The target was an Smr domain-containing protein from a Planctomycetota bacterium.

Target sequence, possibly a single domain of the protein: MDEQRDPSQAGRKIDLHGLRPEQALRRLFGALQTARVRGWTEVVVITGRGWGNDTGVAVLRGVVEAWLREEQARLVGVKSFSRQSHGGALDVCLRGRGEAERT

Starting nanobody, numbered sequentially along the chain: QVQLVESGGGLVQPGGSLRLSCAASGSISSFNNIGWYRQAPGEQRESVASMFFGRTLKYADSVKGRFTISRDNAKNTVALQMNSLKPEDTAVYYCHANRVESGRLVHYWGQGTQVTVSS

The two are predicted to dock like this:
Amino acid sequence: MDEQRDPSQAGRKIDLHGLRPEQALRRLFGALQTARVRGWTEVVVITGRGWGNDTGVAVLRGVVEAWLREEQARLVGVKSFSRQSHGGALDVCLRGRGEAERT
Amino acid sequence: QVQLVESGGGLVQPGGSLRLSCAASGSISSFNNIGWYRQAPGEQRESVASMFFGRTLKYADSVKGRFTISRDNAKNTVALQMNSLKPEDTAVYYCHANRVESGRLVHYWGQGTQVTVSS
Repeated sequence: MDEQRDPSQAGRKIDLHGLRPEQALRRLFGALQTARVRGWTEVVVITGRGWGNDTGVAVLRGVVEAWLREEQARLVGVKSFSRQSHGGALDVCLRGRGEAERT
Repeated sequence: QVQLVESGGGLVQPGGSLRLSCAASGSISSFNNIGWYRQAPGEQRESVASMFFGRTLKYADSVKGRFTISRDNAKNTVALQMNSLKPEDTAVYYCHANRVESGRLVHYWGQGTQVTVSS
């Protein structure tokens, strides 16, 4: 990915890799609130690719996915999510702020 | 093992106020989420108000402007101040919290406290 970054795209990733699960949820929450203020309807949540059967990465991804299914996640705007094919990230759909969807 | 205990429920007239309190046996600062749900007979349990990592997260639309969630770390409690109560607020109110334990998201529920708003 290169290289002429659109500044509006740079903030649409929420990088949680390497964080302990509780720290990751704290960061995820803050970043989702920011995404909603900015009116974004899609974000990428990065949990990291494991080294084969890396238990720490699998636990982090599992905890993040479990939390994204919670009512609290819906309350902050999460509509749905899906795992990217390589397993290191989630595509998360948000209900933006609703009224000011402008380019 | 964490226990959550609600108090402050009761019978009140429309327009009245109640303050619910949730006491935790462990530190409330250890929870990702802590807040209040309610359930009327025959209805699904719904979120009323919650805090996430110590900040107010959301209120249900039906209670905005009337209910206030707050946290008292010194007393290790979370409170729900309910003003301008209406008959439709009648429900059992539950304290709920979650956190990560042993790599899993674990939920805790109180036993509930009845709130009845009636003439």

All structures were predicted, and the changes in binding were computed from them rather than measured.

The first mutant carried F53Q in CDR2, and its predicted binding was weaker than that of the starting design. The binder's Phe53 had rested against target Leu25 and Arg26, whereas the glutamine mutant could not be placed reliably on the target. A flexible, polar amide probably covered the leucine and the aliphatic stem of the arginine less well than an aromatic ring did.

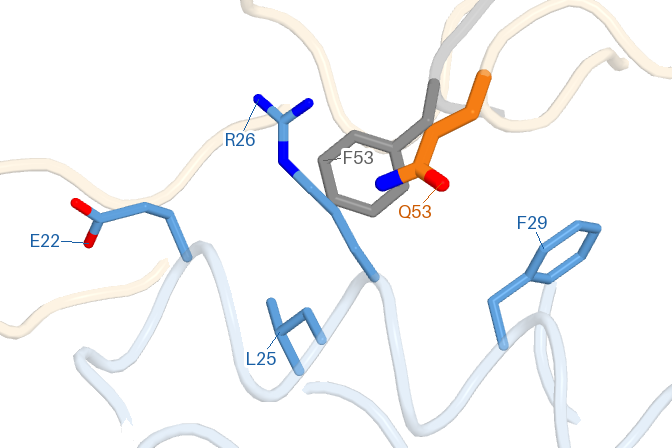
F53Q near target Glu22, Leu25, Arg26 and Phe29, with the old side chain in gray, the new one in orange and target residues in blue. Only one of the repeated predictions is pictured each time, with dashes for its possible hydrogen bonds; a bond that most other predictions lack is treated as absent in the text.

Combining F52Y in CDR2 with R104P in CDR3 made the nanobody far less likely to bind, by the model. Binder Phe52 had contacted target Phe29, and binder Arg104 had only grazed target Val63. No dependable complex was obtained for the mutant. The added hydroxyl may have been hard to bury, or proline may have distorted CDR3, but the effects could not be separated.

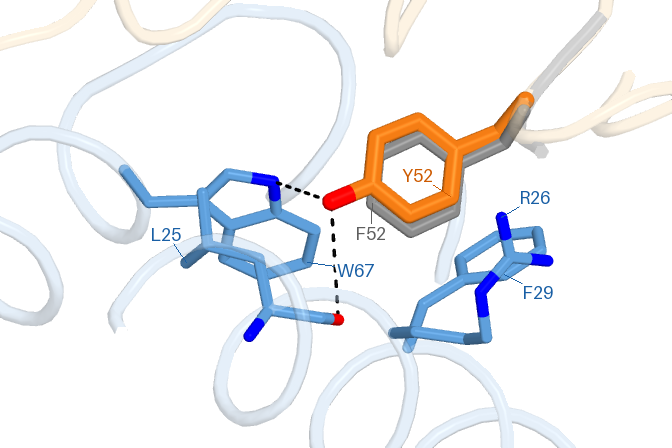
The F52Y substitution beside target Leu25, Arg26, Phe29 and Trp67.

With F53Y, predicted binding was essentially unchanged, and the starting design was retained. Tyrosine preserved the contact with target Arg26, although it lost the one with Leu25. Set beside the glutamine result, this suggested that binder position 53 benefited from an aromatic ring and could accept a hydroxyl at its tip.

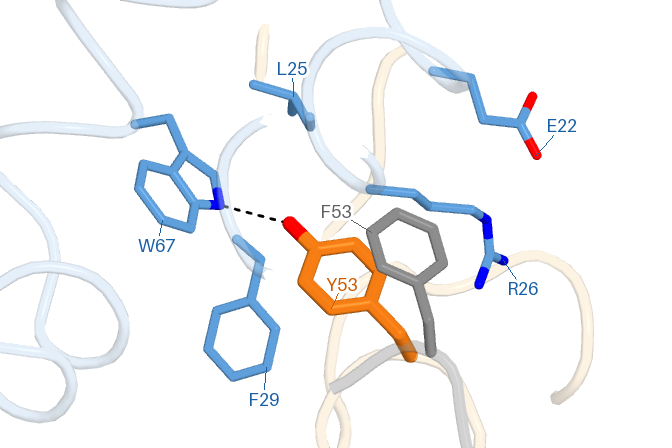
F53Y with target Glu22, Leu25, Arg26, Phe29 and Trp67.

The CDR2 substitution S50H gave much stronger predicted binding, and this mutant became the best design so far. Serine had scarcely reached target Gln72 and Leu75, while the larger histidine lay against both. New hydrogen bonds also joined binder Ser47 to the target Gln72 backbone, the binder Asp61 backbone to target Glu101, and binder Asn98 to target Glu70, although binder Leu105 lost contact with Glu70. The gain may therefore have reflected a better seating of the whole interface.

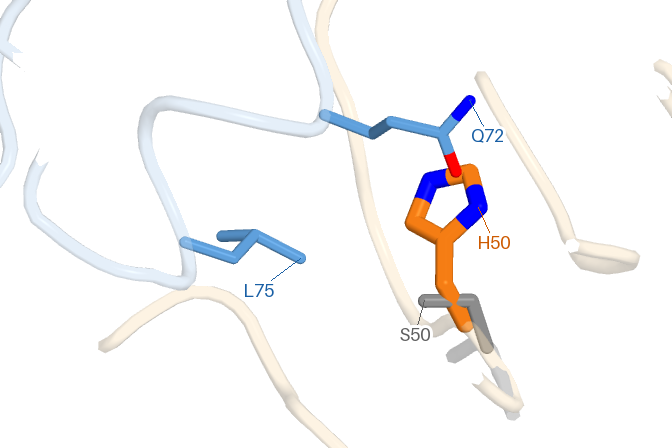
S50H next to target Gln72 and Leu75.

Adding N98Q in CDR3 left the S50H design about as likely to bind, by the model. Asparagine had formed a hydrogen bond with target Glu70, but the longer glutamine only brushed Trp67, Glu70 and Gln72. The hydrogen bonds from binder Ser47 and Asp61 also disappeared. New contacts of binder Lys58 with target Val76 and binder Leu105 with target Glu70 may have compensated. The substitution was not kept.

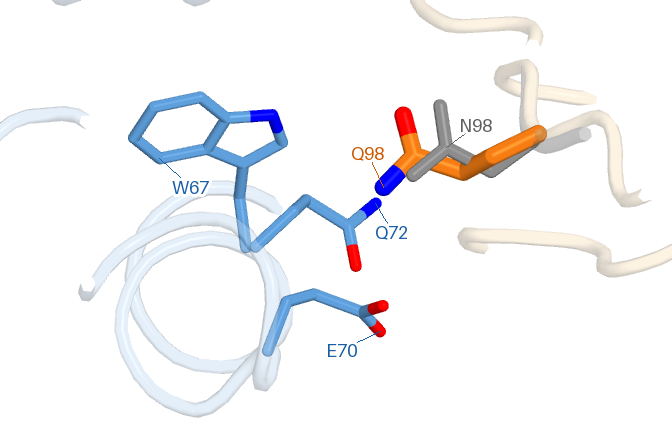
N98Q among target Trp67, Glu70 and Gln72.

Predicted binding was much weaker with F52K. In the best design so far, binder Phe52 sat among target Phe29, Trp67, Gln72 and Val76, and with lysine there the model found no convincing bound arrangement. This largely hydrophobic patch presumably suited a flat, nonpolar ring and offered little to offset the cost of burying a charge.

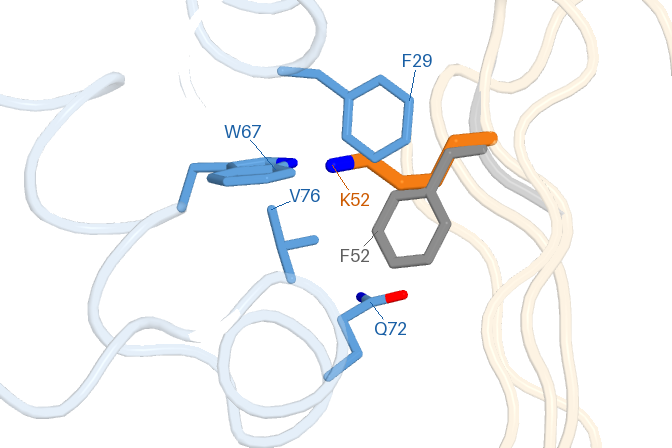
The F52K mutant laid onto the earlier design's pose, with target Phe29, Trp67, Gln72 and Val76.

The H50I mutant was less likely to bind, by the model, than the best design so far. Isoleucine maintained histidine's contact with target Leu75 but not that with Gln72. Binder Ser47 lost its hold on both residues, and binder Asp61 lost its backbone hydrogen bond to target Glu101. A branched hydrocarbon seemed a poorer neighbor for the target's glutamine than the polar imidazole.

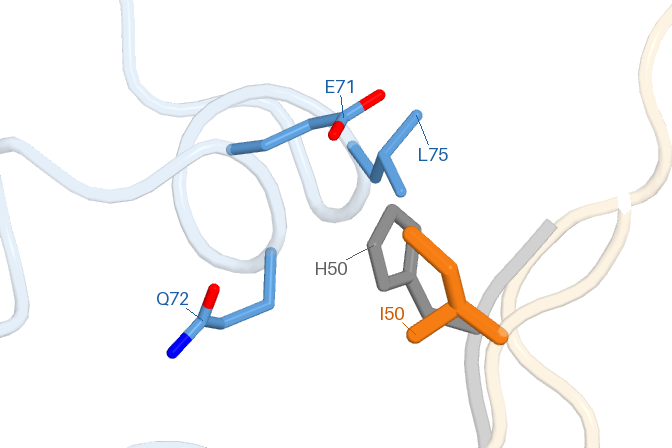
H50I alongside target Glu71, Gln72 and Leu75.

In CDR3, L105V led to much weaker predicted binding. Leucine had lain against target Ala66 and Trp67, whereas the shorter valine made only glancing contact with Val63, Ala66 and Glu70. Binder His50 also parted from target Gln72, and binder Phe52 from target Trp67. New hydrogen bonds to target Glu71 and Arg26 did not make up the difference, suggesting that leucine's reach helped position the nanobody on this helix.

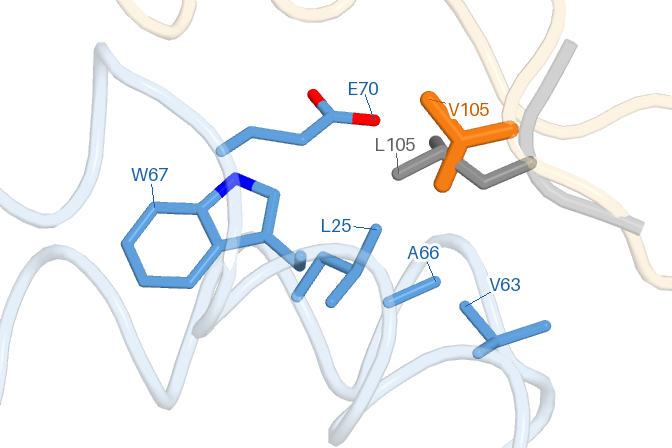
L105V with target Leu25, Val63, Ala66, Trp67 and Glu70.

H107S, also in CDR3, made predicted binding stronger and was carried forward with S50H. Histidine had both pressed against target Glu70 and formed a hydrogen bond with it, and serine kept just the hydrogen bond. Elsewhere, binder Phe53 gained contact with target Trp67. The small hydroxyl side chain may have satisfied the carboxylate while leaving room for the aromatic residues to settle together.

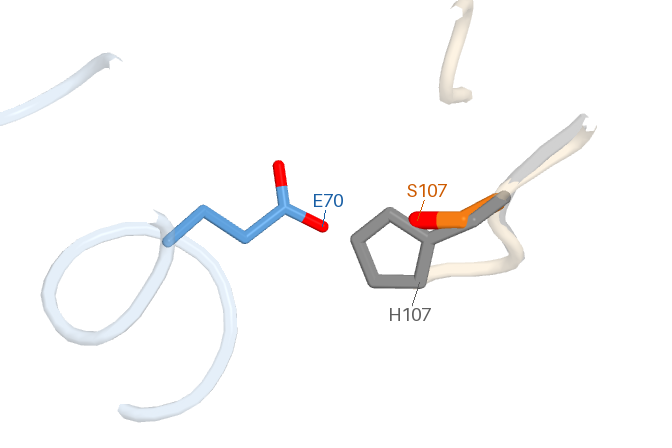
The H107S substitution and target Glu70.

On this new background, F52N made the nanobody much less likely to bind, by the model. Where phenylalanine had engaged target Phe29, Trp67, Gln72 and Val76, asparagine retained only Phe29. The binder's framework residues Tyr37 and Ser47 also lost their hydrogen bonds to the target Gln72 backbone. A small amide apparently could not replace the broad nonpolar face of the ring.

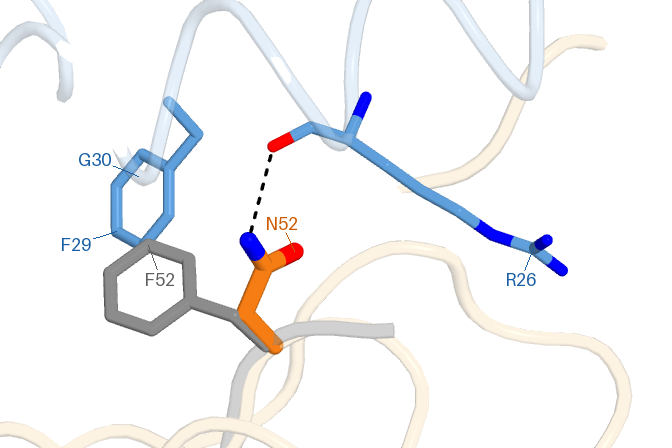
F52N with the old binder laid onto the new pose, showing target Arg26, Phe29 and Gly30.

The CDR1 substitution N32S had no appreciable effect on predicted binding and was not adopted. Both asparagine and serine merely skimmed target Leu25, consistent with a peripheral position. Binder Lys58 gained a hydrogen bond to target Gln33, while binder Phe53 lost its contact with target Trp67.

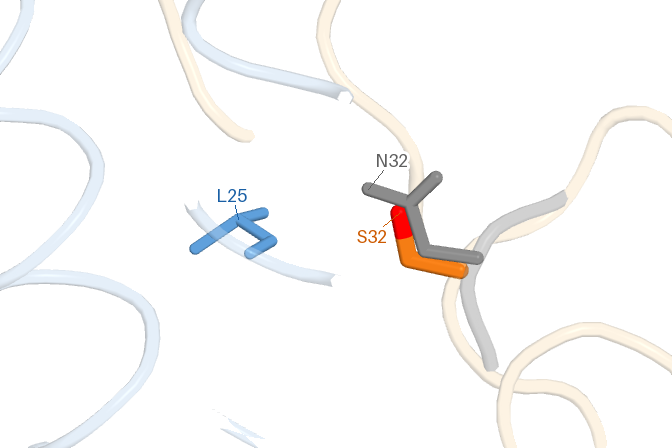
N32S beside target Leu25.

For the L105S mutant, predicted binding was far weaker than for the best design so far. Leucine's close fit against target Ala66 and Trp67 gave way to faint contacts with those residues and Val63. Binder Phe52 also lost target Val76, and binder Phe53 lost target Trp67. Because nonpolar valine had fared badly too, the likeliest shared cause was a side chain too short to cover this surface.

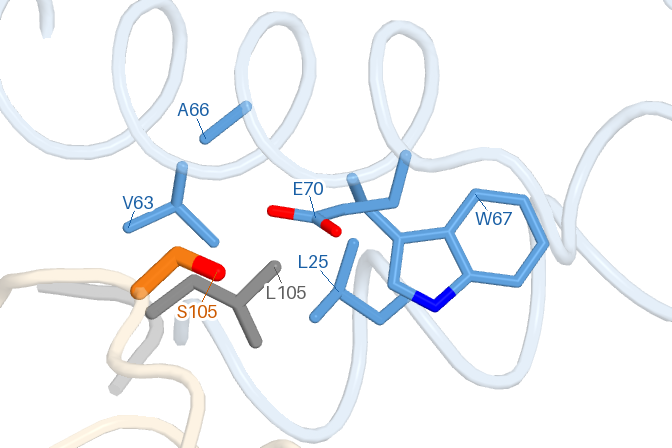
L105S near target Leu25, Val63, Ala66, Trp67 and Glu70.

Together, N32D and N98S yielded a mutant that the model judged less likely to bind. Aspartate at binder position 32 remained at the fringe of target Leu25. Serine at position 98 gave up the hydrogen bond to target Glu70 and only grazed Gln72. That loss may have contributed, but N98Q had removed the same bond without penalty, and the added negative charge could also have mattered. Neither substitution was tested alone.

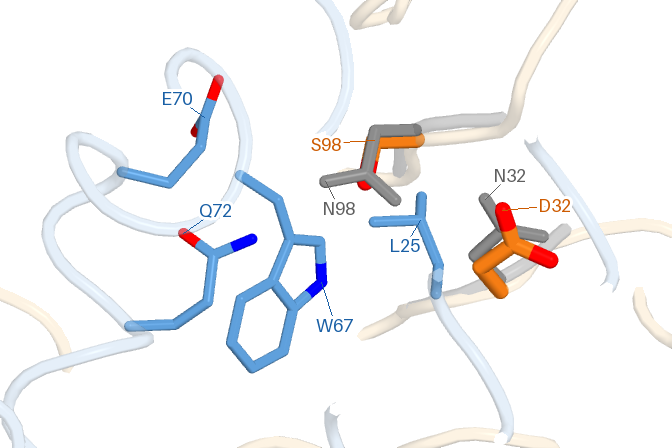
N98S and N32D with target Leu25, Trp67, Glu70 and Gln72.

Pairing F52N with R55G in CDR2 resulted in much weaker predicted binding. Binder Phe52 had occupied the patch formed by target Phe29, Trp67, Gln72 and Val76, while binder Arg55 had no persistent partner. The mutant had no reliably predicted position on the target. F52N alone had already caused a large loss and was probably sufficient here, leaving the effect of the glycine unknown.

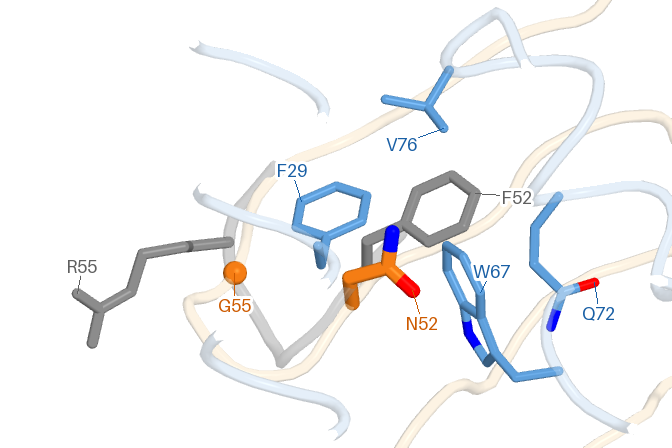
F52N and R55G with target Phe29, Trp67, Gln72 and Val76.

Predicted binding became weaker when V100L was introduced into CDR3. Leucine kept valine's contacts with target Pro21 and Glu22 and extended to Leu25 and Val63. However, binder Phe53 separated from target Trp67, and the hydrogen bonds from binder Asp61 and Asn98 to target Glu101 and Glu70, respectively, were lost. The extra bulk may have gained local contact at the expense of the fit elsewhere.

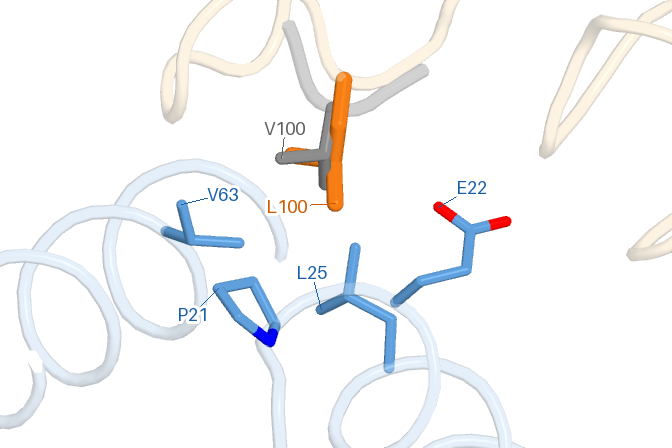
V100L among target Pro21, Glu22, Leu25 and Val63.

The CDR2 double mutant H50S and K58L was more likely to bind, by the model, and became the best design so far. The restored serine formed a hydrogen bond with target Gln72, replacing histidine's contacts with Gln72 and Leu75. Binder Lys58 had leaned on target Leu75 alone, whereas leucine spanned Phe29, Leu75 and Val76. The framework contacts shifted as well, with binder Ser47 exchanging its hydrogen bond to target Gln72 for backbone hydrogen bonds to Glu71 and Arg74. Fuller coverage of the hydrophobic patch was a plausible explanation, particularly as serine had earlier been inferior to histidine, but no mutant isolated K58L.

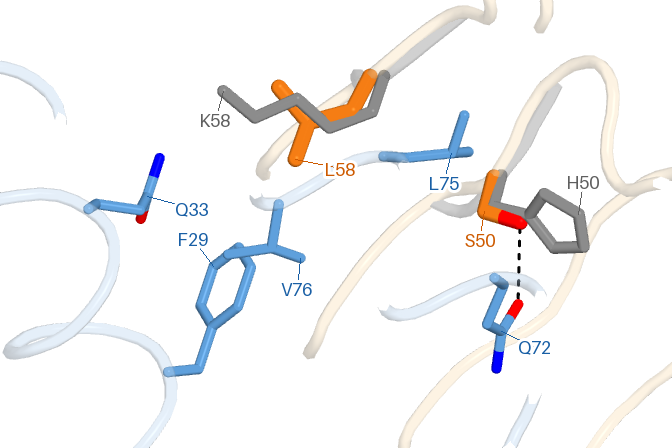
K58L and H50S beside target Phe29, Gln33, Gln72, Leu75 and Val76.

With N32I in CDR1, predicted binding stayed about level, and the substitution was not retained. Asparagine had lightly touched target Glu22 and Leu25, and isoleucine added only a marginal contact with Trp67. Binder Asn33 gained a hydrogen bond to target Gln72, while binder Phe53 lost target Trp67. As with serine, the side chain at position 32 seemed too peripheral to contribute much.

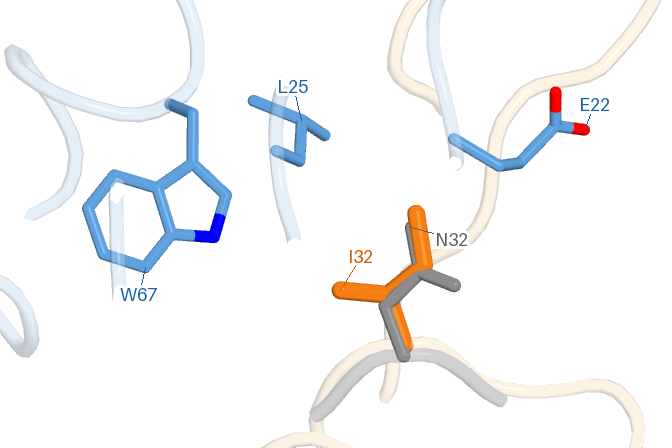
N32I near target Glu22, Leu25 and Trp67.

The best design overall came from the H50S and K58L mutant. Because position 50 had returned to serine, it differed from the starting nanobody only by K58L and H107S. Its predicted binding was much stronger than at the start, and its interface was modelled with confidence.

Final sequence: QVQLVESGGGLVQPGGSLRLSCAASGSISSFNNIGWYRQAPGEQRESVASMFFGRTLLYADSVKGRFTISRDNAKNTVALQMNSLKPEDTAVYYCHANRVESGRLVSYWGQGTQVTVSS

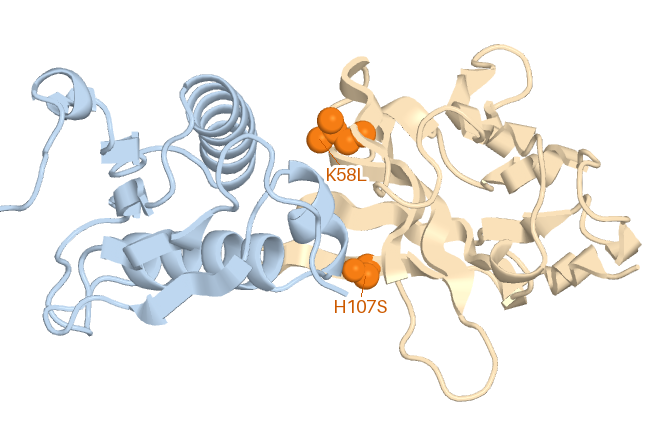
The whole final complex, with the target in pale blue, the binder in pale orange and the side chains that differ from the start as orange spheres.

Taken together, the predictions favored a binder that covered the nonpolar surfaces of the target's helices with well-fitted hydrophobic side chains. In CDR2, this meant phenylalanine at position 52 against target Phe29, Trp67, Leu75 and Val76, and an aromatic ring, phenylalanine or tyrosine, at position 53 beside target Arg26. Leucine at position 58, tested only together with Ser50, extended this cluster. In CDR3, the model preferred leucine at position 105 to reach target Ala66 and Trp67, and the more compact valine at position 100 against target Pro21 and Glu22.

Around this core, the predictions favored polar partners for target Glu70 and Gln72. Binder Ser107 and Asn98 served the glutamate, although glutamine was tolerated at position 98. Target Gln72 was met by the binder's framework residues Tyr37 and Ser47 and by position 50, where histidine did well alongside Lys58 and serine alongside Leu58. Binder position 32 accepted serine or isoleucine without benefit. The changes to avoid, by the model, were charged or amide side chains in place of the CDR2 aromatic rings, a shorter residue at position 105, a bulkier one at position 100, and isoleucine in place of histidine at position 50.